The target is a bacterial DUF3791 domain-containing protein.

Target sequence: MNPSEIQQALAFAAMCVDATAKVEGCSRREMYRRLRDVGLIHGLTSQLDPLHTQSMEYVVEDLLKALHRLESSIN

Starting minibinder sequence: MNFEEIIDDLIEIALDFFEDIFGLSDEIIEKIIRKLEKKGPPKFEKIIEKLSNGDGDEDVLAVALREVISIIVRAVKEVMDDDDDDEEEEQ

Structure prediction before any mutation:
Amino acid sequence: MNPSEIQQALAFAAMCVDATAKVEGCSRREMYRRLRDVGLIHGLTSQLDPLHTQSMEYVVEDLLKALHRLESSIN
Amino acid sequence: MNFEEIIDDLIEIALDFFEDIFGLSDEIIEKIIRKLEKKGPPKFEKIIEKLSNGDGDEDVLAVALREVISIIVRAVKEVMDDDDDDEEEEQ
């Protein structure tokens, strides 16, 4: 993966983490940890093209649904 | 809103991401942190001004996040390239 692709992927992931944290009402660091722990950070960085063409609001909504579902399955 | 905390959070997140993906050693992470401490503050201060003037606008936030990440990625690349370049006579 070249540096430009890494920068774009990480920037997108950071925007998603920030937006998701805002909606969920937790800190950015906590949201990052939660997403990382269930494997969603790698999904964000590896699916840049499909997710990048959608609105951030739509991405956040899908991401929170996935997060809550995955966290519930750990119990 | 504490924009300095936003930048600190982004640095921590990015470094954790790079450590995980590239398996960076503690020594490399320390070098990146030192580079960010030397080169970062003037650039981060400009970004904080943009965020403050944007009054929570998502477009302004998105631009600021990209700029912070670009600064971090550049620092990572420079540290990794310096390990290679230091061994060349032409550099």

All structures and binding outcomes described here are computational predictions, not measurements.

Following D9E, the binder is predicted to hold the target far less tightly than the starting design, which is the first incumbent. Asp9, in binder helix 1, lies against target Arg28 and Arg29 and forms salt bridges with both. The mutant cannot be placed reliably on the target. Glutamate keeps the charge, so its extra methylene may carry the carboxylate out of position. Asp9 stays.

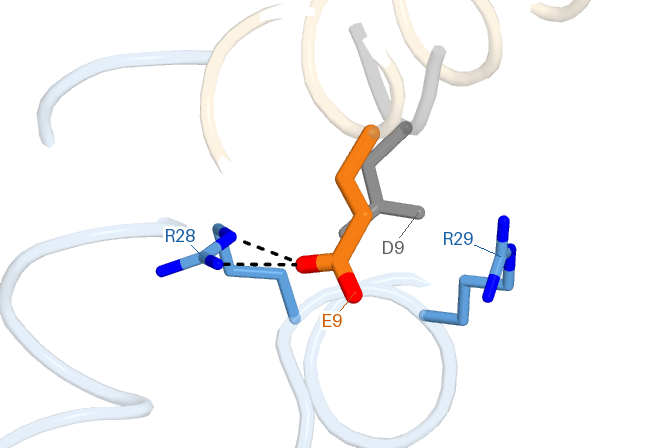
D9E beside target Arg28 and Arg29, with the old side chain in gray, the new one in orange and target residues in blue. Dashes in these pictures mark polar contacts in a single prediction; some don't hold up in repeat predictions, and the text doesn't count them.

Under I69N, the interface is expected to become weaker. Ile69, in binder helix 3, rests on target Gln7, Leu10 and Ala11, whereas the asparagine mutant has no dependable bound arrangement. A polar amide probably loses its water against this largely nonpolar patch without finding replacement hydrogen bonds. The incumbent stands.

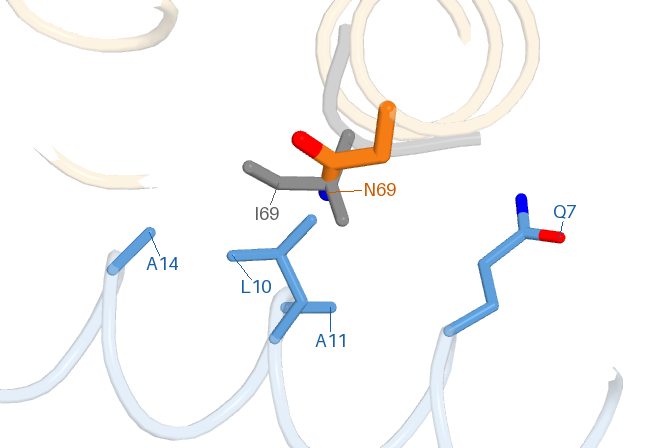
I69N with target Gln7, Leu10, Ala11 and Ala14.

Scoring of S70T places its predicted binding about level with the incumbent's. Ser70 in binder helix 3 touches target Gln7, and threonine keeps that contact while adding a hydrogen bond to it. The new bond may do little more than replace one with water. The substitution is not kept.

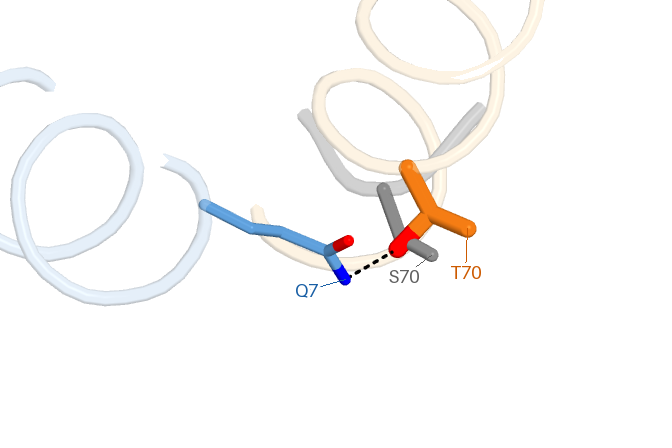
S70T next to target Gln7.

Scoring A14P suggests much poorer binding in the model. Binder Ala14 only grazes target Leu10, yet the proline mutant has no trustworthy placement. Proline lacks the backbone NH that a helix needs, so distortion of helix 1 is the likely cause. Alanine stays.

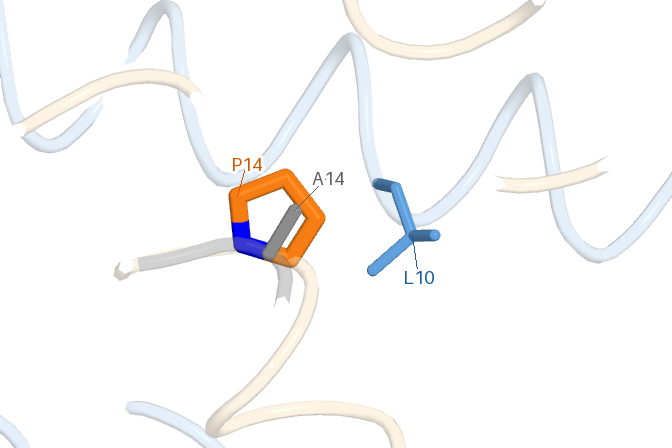
A14P near target Leu10.

With R74K, the modelled association seems to hold. Neither arginine nor lysine makes a lasting target contact from this position in binder helix 3, and the positive charge is conserved. The incumbent is unchanged.

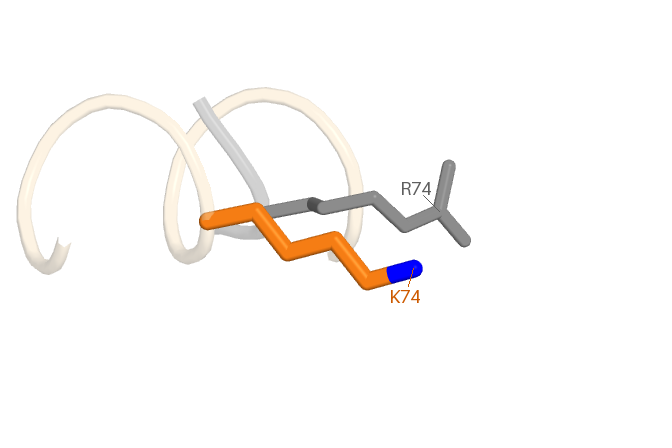
R74K, with no target residue near enough to draw.

Model output for K77Q: essentially unaltered binding. Lys77 in binder helix 3 only brushes target Pro3. Glutamine settles against that proline, and binder Arg66 gains a backbone hydrogen bond with target Gln7. These additions bring no clear benefit, and Lys77 stays.

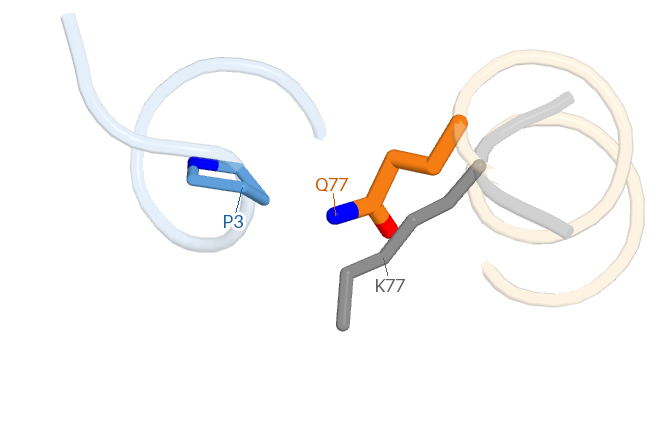
K77Q beside target Pro3.

Following F22M, the binder is expected to bind about as tightly as the incumbent. Phe22 in binder helix 1 makes glancing contact with target Ile6, and methionine finds no consistent partner. There appears to be little interface to lose here. Phe22 is retained.

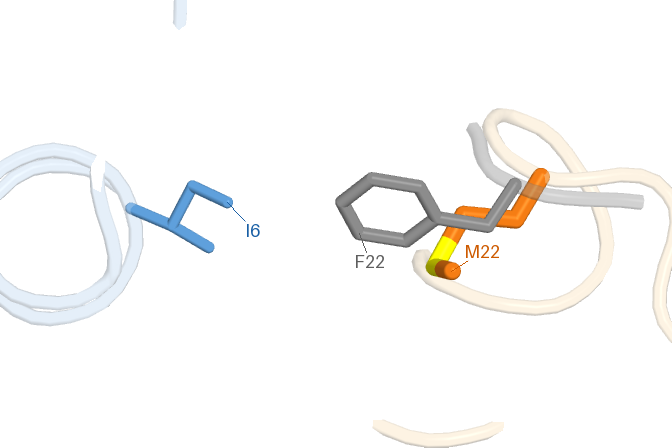
F22M near target Ile6.

Under E12A, the predicted interface becomes stronger. Glu12 in binder helix 1 lies against target Arg29 and forms a salt bridge with it. Alanine keeps the packing without the bridge, and binder Phe22 picks up a contact with target Met1. An exposed ion pair can be worth little, and alanine may steady the helix while easing repulsion among the binder's nearby acidic residues. This mutant becomes the incumbent.

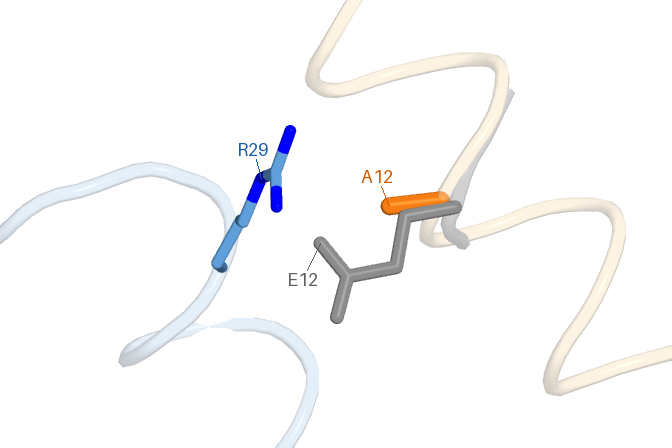
E12A next to target Arg29.

Scoring of I6Q puts its computed binding far below that of the incumbent. In helix 1, both binder Ile6 and its glutamine replacement lean on target Arg28. Elsewhere, binder Ala14 gains contact with target Leu10, but binder Phe17 loses its backbone hydrogen bond with target Tyr32. Isoleucine plausibly suits the aliphatic stem of the arginine better and helps keep the helix seated. The substitution is dropped.

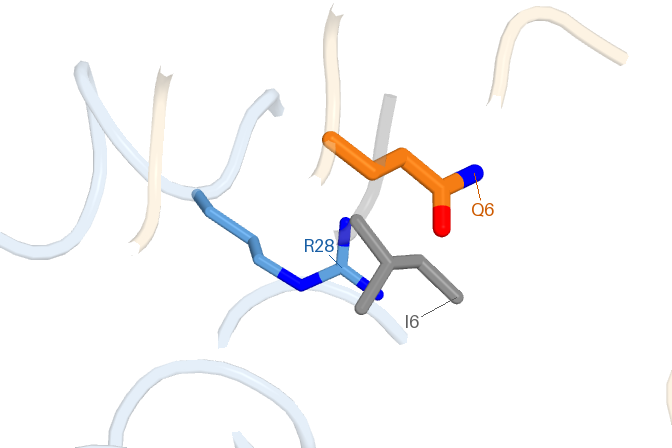
I6Q beside target Arg28.

Scoring F17L points to much poorer predicted binding. Phe17 in binder helix 1 nestles among target Leu10, Ile41 and Thr45 and has a backbone hydrogen bond with Tyr32. Leucine reaches only Leu10 and Tyr32, without that bond. Binder Ala12 also loses target Arg29, and binder Asp16 its hydrogen bond to Tyr32. A new salt bridge from binder Asp20 to target Arg36 and packing of binder Ile21 against Thr45 do not compensate. Leucine seems too small to span the site, so Phe17 stays.

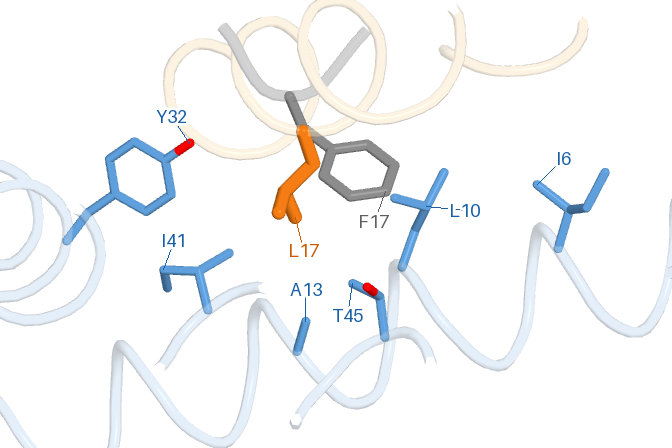
F17L among target Ile6, Leu10, Ala13, Tyr32, Ile41 and Thr45.

With L65I, the modelled association seems to improve. Leu65 in binder helix 3 contacts target Met15, while isoleucine covers both Met15 and target Ala14. Binder Phe22 lets go of target Met1, so that contact appears dispensable. Branching closer to the backbone probably fits the same nonpolar bulk more snugly to this surface. L65I joins E12A in the incumbent.

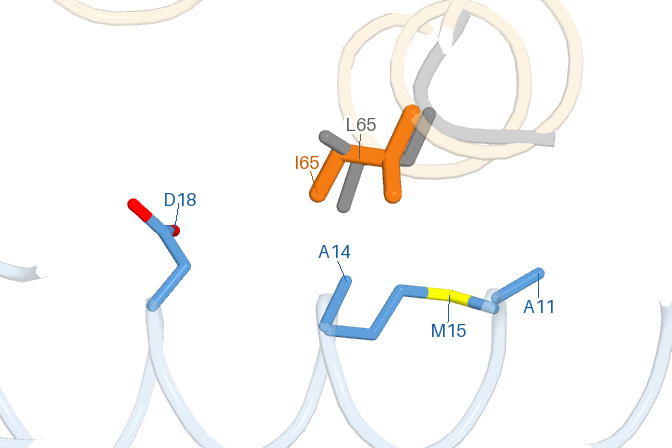
L65I with target Ala11, Ala14, Met15 and Asp18.

Model output for I13W: severely impaired binding. Ile13 in binder helix 1 sits against target Arg28 and Tyr32, and with tryptophan no convincing complex emerges. The indole is probably too bulky for the space and keeps the helix from seating. Ile13 is retained.

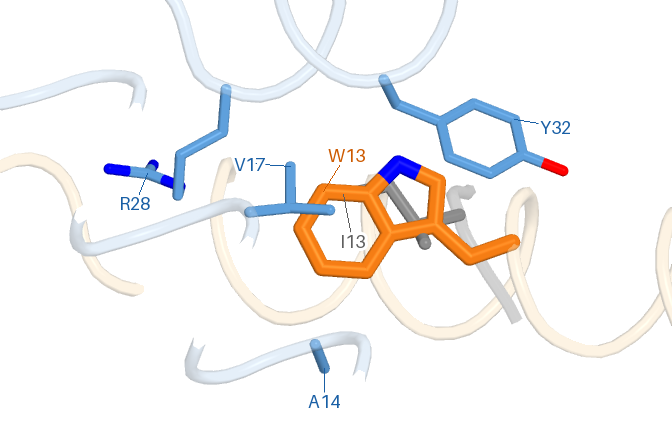
I13W among target Ala14, Val17, Arg28 and Tyr32.

Following I69A, the binder is predicted to bind more tightly. Binder Ile69 touches target Leu10, Ala11 and Ala14, and alanine keeps the first two. Helix 1 adjusts as well: binder Ala14 meets target Leu10, and binder Phe17 reaches target Ala9. Binder Asp16 trades its hydrogen bond to target Tyr32 for one involving the backbone and loses its salt bridge with target Arg36. A small nonpolar side chain may let both helices settle closer, which the larger, polar asparagine would not offer. I69A is carried forward with E12A and L65I.

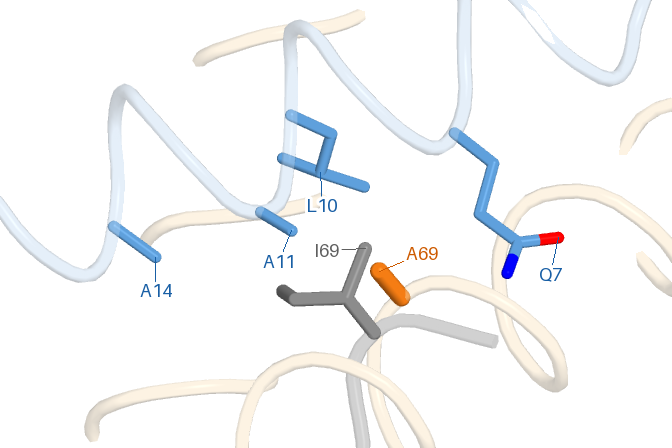
I69A with target Gln7, Leu10, Ala11 and Ala14.

Under A14I, the computed interface becomes far weaker. Binder Ala14 rests on target Leu10, and isoleucine extends to the target's own Ala14 too. Binder Phe17 gains packing with target Val17 and Tyr32 but loses target Ala9 and its backbone hydrogen bond with Tyr32. Binder Asp20 leaves target Arg36, while binder Ser70 meets target Gln7. The added bulk seems to push Phe17 out of its preferred seat, despite the new contacts. Alanine stays.

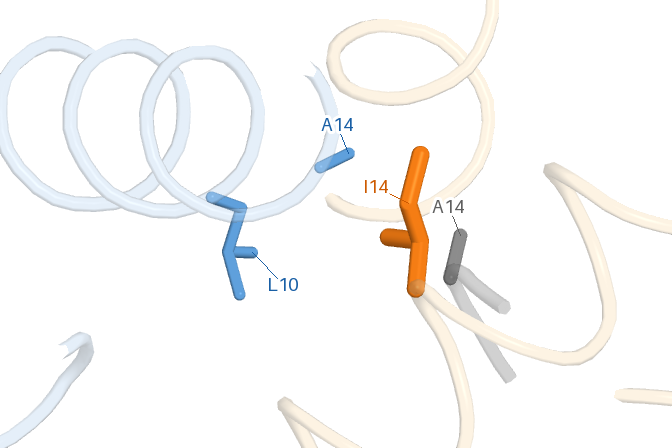
Binder substitution A14I beside target Leu10 and Ala14.

Scoring of I21K places it far below the incumbent in predicted binding. Ile21 in binder helix 1 covers target His42 and Thr45, whereas lysine only skims Thr45. Binder Phe17 loses target Ala9 and Ala13, binder Asp16 reverts to its earlier bonds with target Tyr32 and Arg36, and binder Ser70 touches target Gln7. Replacing compact nonpolar packing with a flexible, charged chain probably loosens this end of the helix. The incumbent stands.

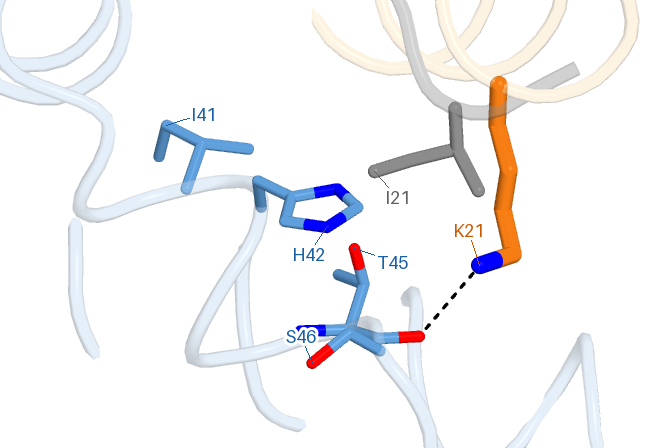
I21K with target Ile41, His42, Thr45 and Ser46.

Scoring I21S suggests poorer binding in the model. Serine keeps no regular contact with the target, giving up His42 and Thr45, and binder Asp16 and Phe17 shift as they do with lysine. Both mutants thus point to lost isoleucine packing, and lysine's charge or length may account for its larger penalty. Ile21 stays.

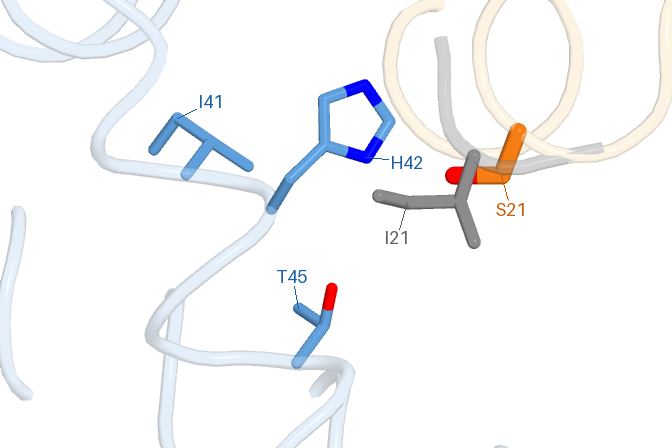
I21S near target Ile41, His42 and Thr45.

With L61M, the predicted association seems to hold. Leu61 in binder helix 3 lies just within reach of target Asp18 and Lys22, and methionine is similarly marginal against Asp18 and target Arg28. Binder Asp9 loses its packing and salt bridge with Arg28, and the contacts do not explain why this costs so little. The substitution is not kept.

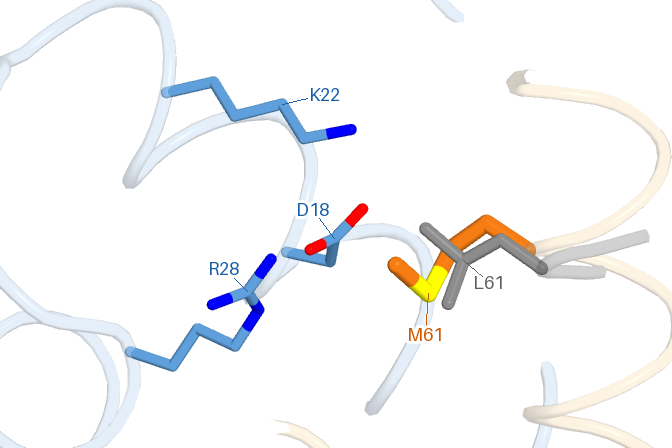
L61M with target Asp18, Lys22 and Arg28.

The best design overall carries E12A, L65I and I69A. It is predicted to bind far better than the starting design, and its interface is modelled with confidence.

Final sequence: MNFEEIIDDLIAIALDFFEDIFGLSDEIIEKIIRKLEKKGPPKFEKIIEKLSNGDGDEDVLAVAIREVASIIVRAVKEVMDDDDDDEEEEQ

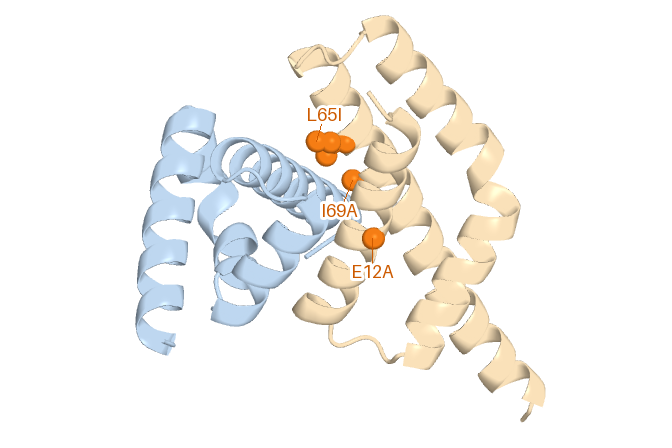
The whole final complex, with the target in pale blue, the binder in pale orange and the side chains changed by E12A, L65I and I69A as orange spheres.

For this target, the predictions favor a binder with two closely fitted helices. On helix 1, they favor aromatic Phe17 spanning target Ala9, Leu10, Ala13, Ile41 and Thr45, with branched nonpolar side chains at binder position 6 against target Arg28, at 13 against Arg28 and Tyr32, and at 21 against His42 and Thr45. Binder position 9 prefers the short aspartate beside target Arg28 and Arg29, and positions 12 and 14 prefer alanine. On helix 3, isoleucine at 65 and alanine at 69 suit the nonpolar strip of target Leu10, Ala11, Ala14 and Met15. Binder Asp16, Phe18, Asp20, Arg66 and Val73 also make contact, though their preferences are untested, while the substitutions tried at 22, 61, 70, 74 and 77 make little difference.

The predictions disfavor polar or charged replacements at binder positions 6, 21 and 69, extra bulk at 13 and 14, a longer acid at 9, a smaller side chain at 17, and proline within helix 1. They reward nonpolar side chains of fitting size more consistently than added hydrogen bonds or salt bridges.